Researcher: A phenylalanine on a helix, one of several clustered together, marks this site on lysyl-tRNA ligase from Halobacteria. The target sequence, possibly a single domain, is: MTDLPDAEFDDDTGRALDELADVVEAGHGGEAIQSEIFETAREHDLDPGDLFTAGYRLFFDTDQGPKLGPFLAELDREFVVRRLRREG

The starting nanobody, numbered sequentially along its chain, is: QVQLVESGGGLVQPGGSLRLSCAASGFSISNYVMAWFRQAPGKEREGVSWLIGSSGFTTYVDSVKDRFTISRHNANNTVYLQMNMLKPEDTAIYYCAAADLSGNPSRRSVKTYWGQGTQVTVSS

This is the structural model for those sequences.
């Protein structure tokens, strides 16, 4: 039984997550990923908190979680990229 | 069958300590991200601490940093939360959670498993 439904996001959030996936795929460190979350949110006219929440929903099925950049950098990169792109 | 069973909760005075345990079965904690969450009455469930099973990396929310320590004992497949300097604000049901974020490429979605929780009450 899965307790984590597939996440659904509006187009702006989806594009922001795709751009964040590119940053992670490029191999940047956790602090760089953290900074890029803020930059990507601004580029897509999103509150950074909304992009953090999207990430927490994708990885924890919660609205809260750890400092996301450093945490993602400690996970398998391919898994993180696929999850951010919402790919199976 | 995946199971998580929390224990070690109880009533403690402010400034006291408790150690919570989360016994896992059906999977190896070394392959999962283990976490503690808590839910106070009338509030939403919130994350407390995380441990990446494969690397040993740990992190905490700011409000418990320097007071709580997440750890594990792989031989017993058990995760712990040592809680020191407890405050009334720490009163909550504490839940153990496990997520397969270790990079299993065949999964289409993350599964998060939850225990039933253990009550921690910090009161004079």
């Amino acid at each position: 039984m899965t307790d984590l439904p597939d996440a659904e996001f509006d187009d702006d959030t989806g594009r922001a997550l795709d751009e964040l996936a590119d940053v992670v795929e490029a191999g940047h460190g956790g602090e760089a990923i953290q900074s890029e979350i803020f930059e990507t949110a601004r580029e897509h006219d999103l509150d950074p908190g909304d992009l953090f929440t999207a990430g927490y929903r994708l990885f924890f099925d919660t609205d809260q979680g750890p400092k996301l950049g450093p945490f993602l950098a400690e996970l398998d990169r391919e898994f993180v990229v696929r999850r951010l792109r919402r790919e199976g | 069958q995946v199971q998580l069973v929390e224990s070690g909760g109880g009533l403690v005075q402010p400034g006291g300590s408790l150690r919570l345990s989360c016994a896992a079965s059906g999977f190896s904690i070394s392959n999962y991200v283990m976490a503690w969450f808590r839910q106070a009455p009338g509030k939403e469930r919130e994350g407390v601490s995380w441990l990446i099973g494969s690397s040993g990396f740990t992190t905490y929310v700011d409000s418990v940093k320097d007071r709580f320590t997440i750890s594990r004992h792989n031989a017993n497949n058990t995760v712990y939360l040592q809680m020191n300097m407890l405050k009334p604000e720490d009163t909550a049901i504490y839940y153990c959670a496990a997520a397969d974020l270790s990079g299993n490429p065949s999964r289409r979605s993350v599964k998060t498993y939850w225990g039933q929780g253990t009550q921690v009450t910090v009161s004079s």

Modeller: That phenylalanine is the target's F71, which the binder's V33, W50, I52 and F57 pack against. Every structure and binding outcome here is predicted, not measured.

Researcher: How would you characterise binding with F57Y in CDR2 plus L101F and R108W in CDR3?

Modeller: Unchanged, by prediction, so the start remains the current lead. Y57 keeps the target's F71 and E74. F101 retains target F59, L75 and F79 but loses F60, while W108 settles against R86 and G88. The extra aromatic bulk brings no net benefit.

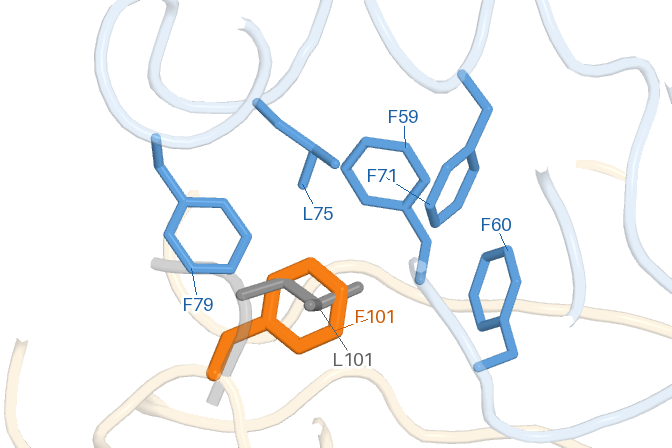
L101F beside target F59, F60, L75 and F79, with the old side chain gray, the new one orange and target residues blue. Each close-up shows one of several predicted models, with close polar atoms joined by dashes; the text goes by what most predictions agree on, which may be fewer bonds.

Researcher: What follows from W50M in CDR2 with V110Y and T112F in CDR3?

Modeller: Nothing, in predicted binding. The pose shifts, with M50 still on the target's F60, P66 and F71. Both new rings reach target L4, and Y110 hydrogen-bonds to R82, but the binder's F57 leaves F71. Gains and losses may cancel.

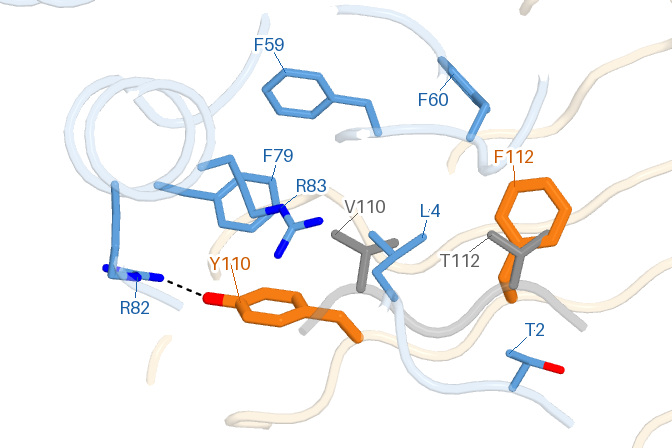
V110Y and T112F near target L4, F60, F79 and R82.

Researcher: Which binds more tightly, the current lead or a design with V33M in CDR1, F57M and R107E?

Modeller: The lead, by a wide predicted margin; the variant finds no reliable pose. V33 and F57 both pack on target F71, so flexible methionines may spoil that fit, though the charge reversal at binder 107 could also matter.

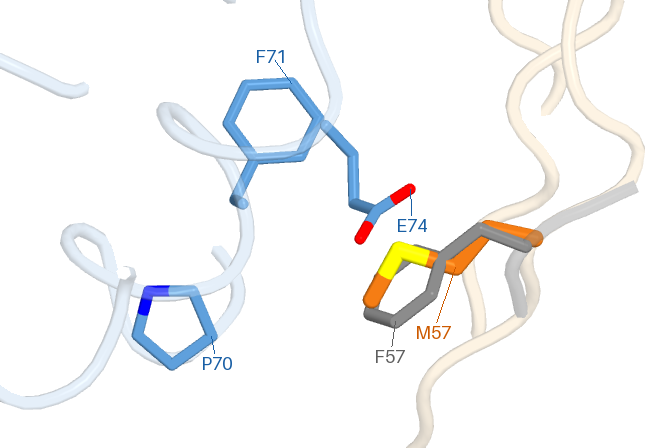
F57M beside target P70, F71 and E74.

Researcher: What is the outcome of I52L, P105I and R107Q?

Modeller: Predicted binding is about the same. L52, an isomer of the original, covers the same target residues, F71, E74 and L75. In CDR3, I105 makes no lasting contact and Q107 only grazes the target. The binder's W50 loses F60 and F71 without evident net cost.

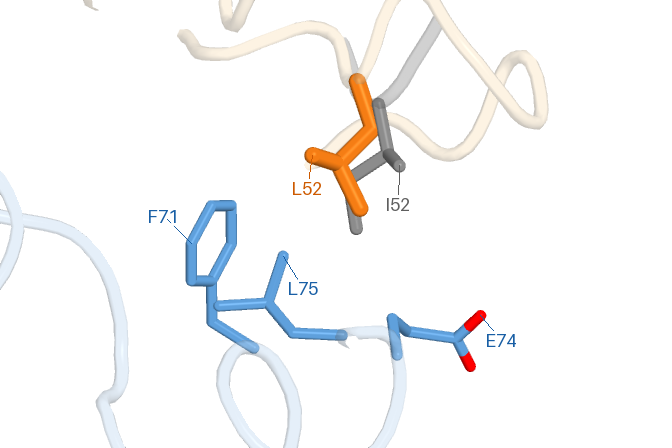
I52L against target F71, E74 and L75.

Researcher: And the consequence of T112L alone?

Modeller: None to speak of in the prediction. Threonine only brushes target F60, whereas leucine pairs its backbone with target T2. The binder's V110 bonds to L4 and K111 forms a salt bridge with D3, but W50 loses F71, perhaps offsetting this.

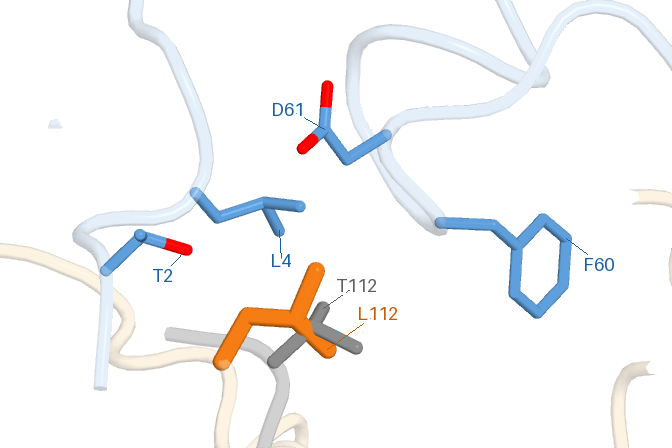
T112L near target T2, L4, F60 and D61.

Researcher: How does S55N, K111R and T112G compare with the lead?

Modeller: They look equivalent in modelled binding. In CDR2, N55 hydrogen-bonds to the backbone of target E74. R111 skims the target, and G112 bonds through its backbone to D61. Such polar contacts may barely repay the water they displace.

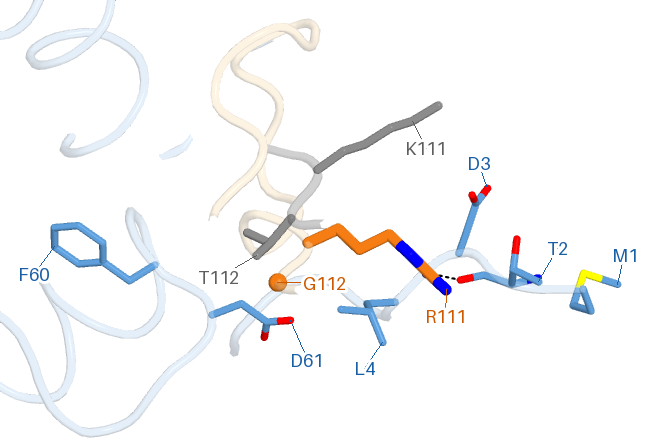
K111R and T112G near target T2, D3, F60 and D61.

Researcher: Characterise binding with V110A.

Modeller: Predicted binding improves, and this becomes the current lead. Valine packs on target F79 and R83; alanine instead lies against D3, L4 and P5, with a backbone hydrogen bond to D3. The smaller side chain probably lets CDR3 settle along the target's N-terminal stretch.

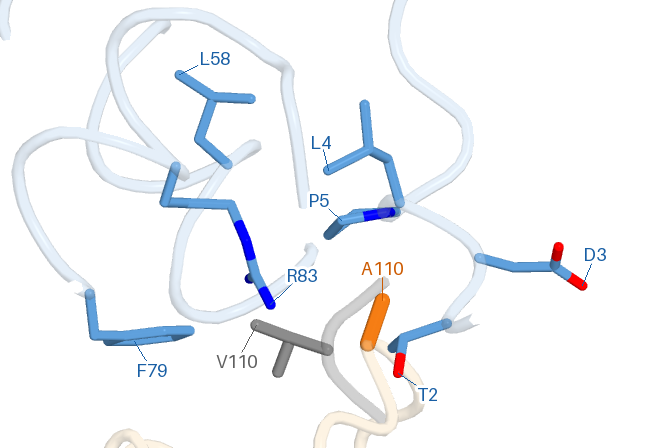
V110A with target D3, L4, P5, F79 and R83.

Researcher: A verdict on D100A, S109R and T112Y, all in CDR3?

Modeller: Decline, in predicted binding. A100 loses a faint touch on target F79, R109 bonds to the P5 backbone, and Y112 packs on L4 and F60. Yet the pose shifts and the binder's A110 loses its bond to D3, so the larger residues may displace the loop.

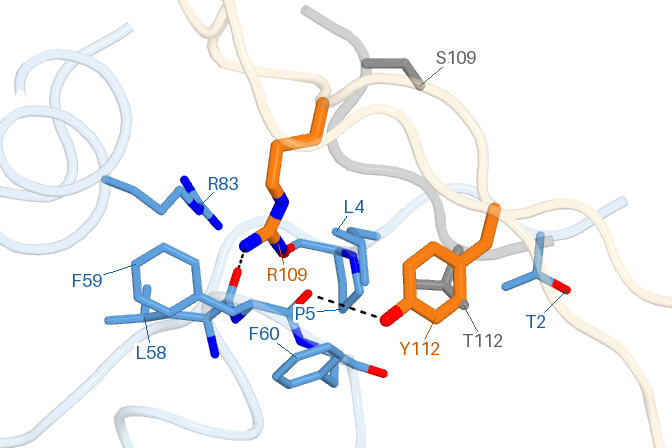
S109R and T112Y near target L4, P5, F59 and F60.

Researcher: Which binds more tightly, the lead or its S28T, S55T and K111I variant?

Modeller: The variant, by prediction, and it becomes the lead. Where lysine has no steady partner, I111 packs on target D61 and bonds to it through the backbone. T28 stays clear and T55 brushes E74. In the shifted pose, the binder's T59 gains P66 and F71, while L101 loses F59 and F60. K111I is a plausible contributor, but it is not isolated.

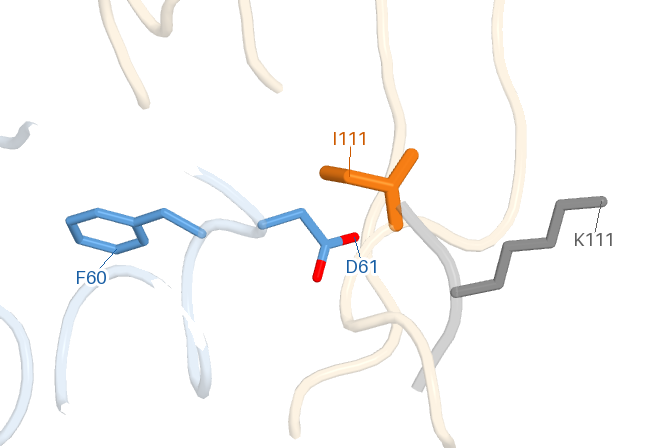
K111I beside target F60 and D61.

Researcher: What outcome does R108I give?

Modeller: Severely impaired binding is predicted, with no dependable pose. In this lead, R108 packs on target L4 and D6 and forms backbone bonds with both. A branched hydrophobic residue probably suits that acidic stretch poorly.

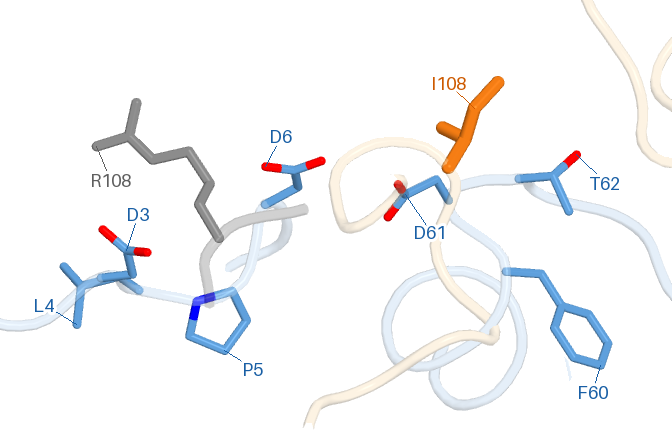
R108I, laid onto the earlier pose, near target D3, L4, P5 and D6.

Researcher: Briefly, the consequence of S106V?

Modeller: A steep predicted decline. Serine pairs its backbone with target L4, while valine holds no contact. The pose moves, and the binder's W50 and L101 both lose F71. Branching may disfavor the loop shape that pairing needs.

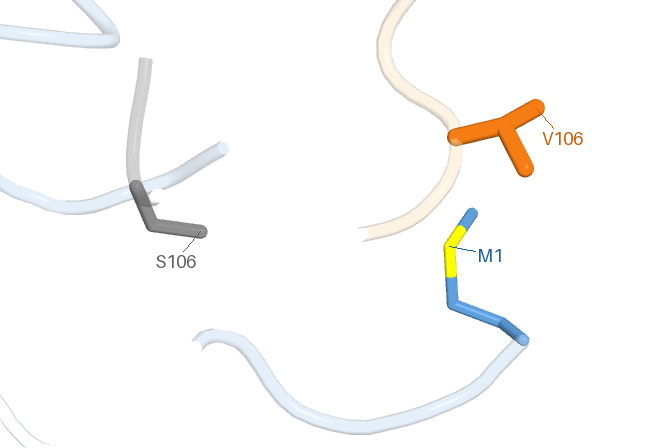
S106V near target M1, with the old binder laid onto the new pose.

Researcher: How does S106V together with G56D and G103P compare with the lead?

Modeller: The lead is predicted to bind better. V106 again loses the bond to target L4, and the binder's W50 and T59 leave F71. D56 finds no partner, while P103 packs on target F79. The drop is smaller than with S106V alone, so the other mutations may partly compensate.

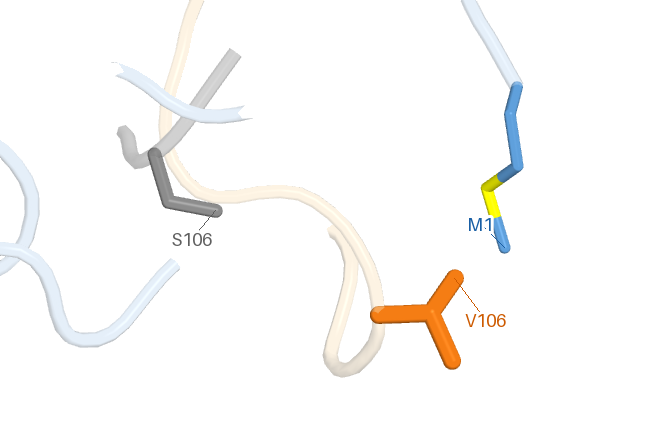
S106V near target M1 in the triple variant, with the old binder laid onto the new pose.

Researcher: Characterise binding with R108Y.

Modeller: Impaired, according to the prediction. Tyrosine keeps none of arginine's contacts with target L4 and D6, and the binder's W50 and T59 slip off F71. The earlier design containing R108W holds level, but there arginine only grazes the target, so its value seems to depend on the loop's placement.

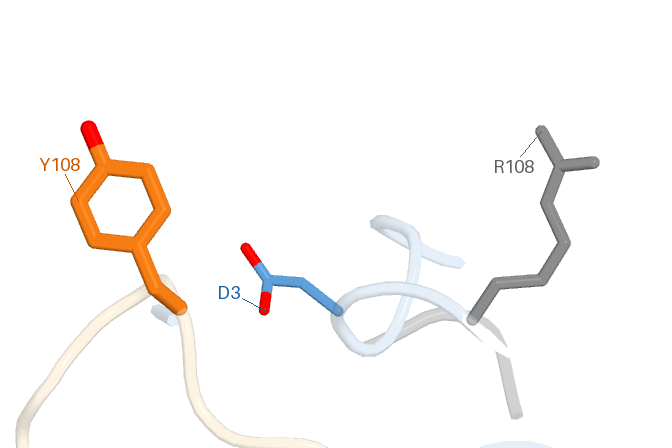
R108Y near target D3, with the old binder laid onto the new pose.

Researcher: A99V, S102A and G103P in CDR3?

Modeller: Improvement, as predicted, making this the current lead. V99 packs on target F60, where alanine has no steady contact. A102 brushes F79 and R83, and P103, though out of contact, may stiffen the loop. The pose shifts, bringing the binder's framework residues F37, R45 and G47 to target Q64 and parting its E44 from the like-charged D63. No mutation can take sole credit.

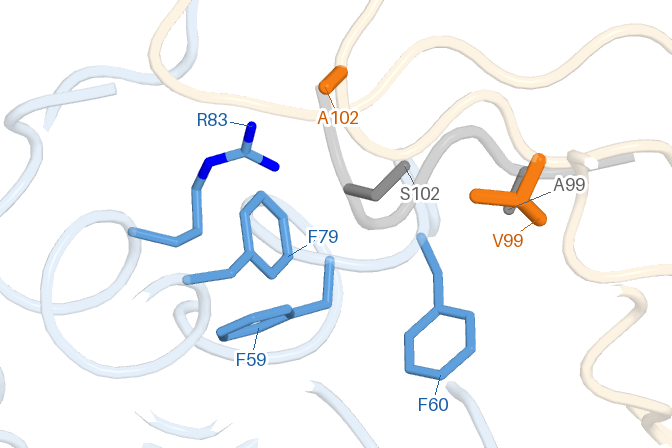
A99V and S102A near target F59, F60, F79 and R83, with the old binder laid onto the new pose.

Researcher: Which binds more tightly, that lead or V99F, S109D and I111D?

Modeller: The lead, by far, in the prediction. F99 still packs on target F60, but S109's hydrogen bonds to D6 and A7 vanish, neither aspartate holds a contact, and the framework leaves Q64. Repulsion from the target's D6 and D61 is a likely cause.

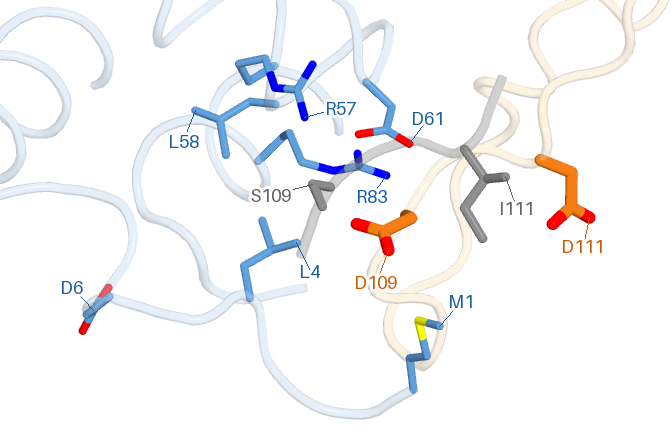
S109D and I111D near target L4, D6, L58 and D61.

Researcher: What is the outcome of T59I, L101F and R108Q?

Modeller: Predicted binding is heavily impaired, and no convincing pose emerges. In the lead, the binder's T59 packs on P66 and F71, L101 sits among target F59, L75 and F79, and R108 forms a salt bridge with D6. Glutamine cannot supply that charge, although the two bulkier residues could share the blame.

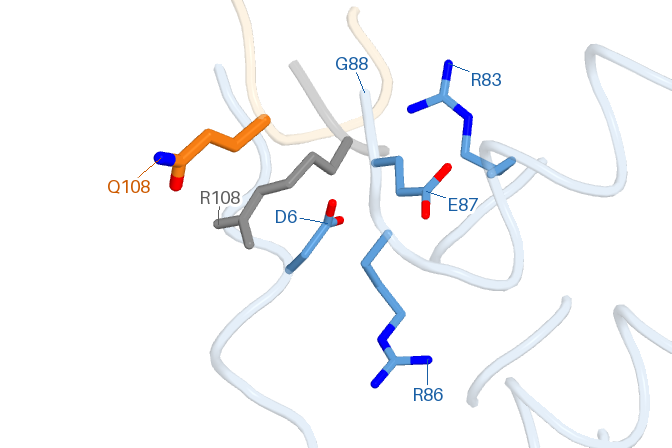
R108Q near target D6, R83 and R86.

Researcher: And the consequence of F57R, S109D and T112K?

Modeller: A large predicted decline, without a trustworthy pose. The binder gives up an aromatic ring on target F71, puts an acid where serine bonds to D6, and replaces a threonine that bonds to F60 and D61. Any of these could be responsible.

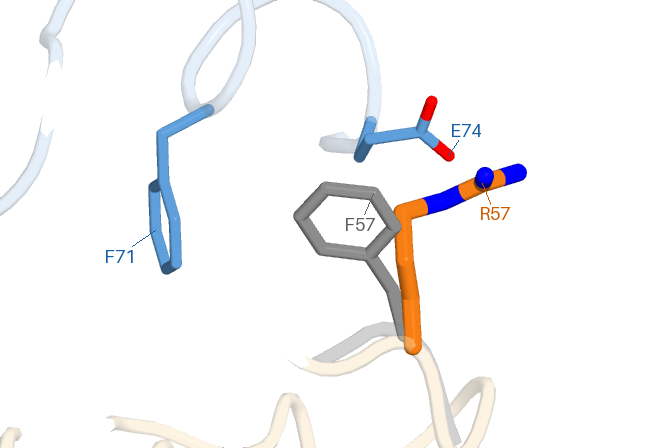
F57R, laid onto the earlier pose, beside target F71 and E74.

Researcher: Which design is best overall?

Modeller: The one carrying S28T, S55T, A99V, S102A, G103P, V110A and K111I, with a confidently modelled interface and far better predicted binding than the start: QVQLVESGGGLVQPGGSLRLSCAASGFTISNYVMAWFRQAPGKEREGVSWLIGSTGFTTYVDSVKDRFTISRHNANNTVYLQMNMLKPEDTAIYYCAAVDLAPNPSRRSAITYWGQGTQVTVSS

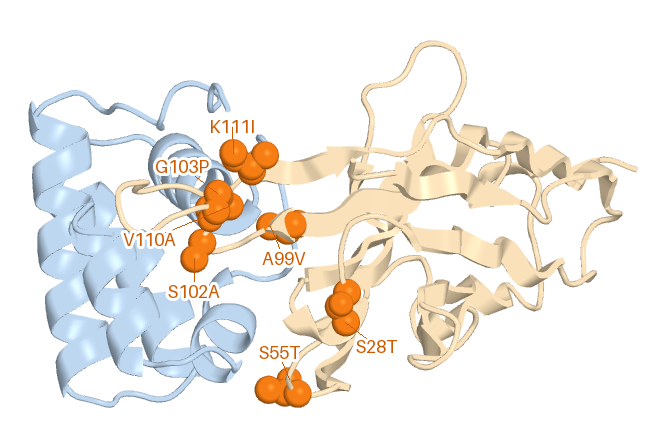
The final complex, with the target pale blue, the binder pale orange and the side chains changed from the start as orange spheres.

Researcher: What does this target want from a binder?

Modeller: The predictions favor hydrophobic cover for the target's phenylalanines: binder V33, I52 and F57 around F71, W50 and V99 on F60, and L101 against F59 and F79. Along the target's loops, they favor arginines at binder 107 and 108 to pair with D6, small hydrogen-bonding residues at 109 and 112, and framework backbone bonds to Q64. Alanine at 110, which ends up against target F59 and F60, is the only gain traced to a single mutation.

They disfavor valine at binder 106, replacing R108 once it engages D6, and, less certainly, acids at 109 or 111 and non-aromatic residues at 57. Added bulk or new contacts alone give no assurance of better predicted binding.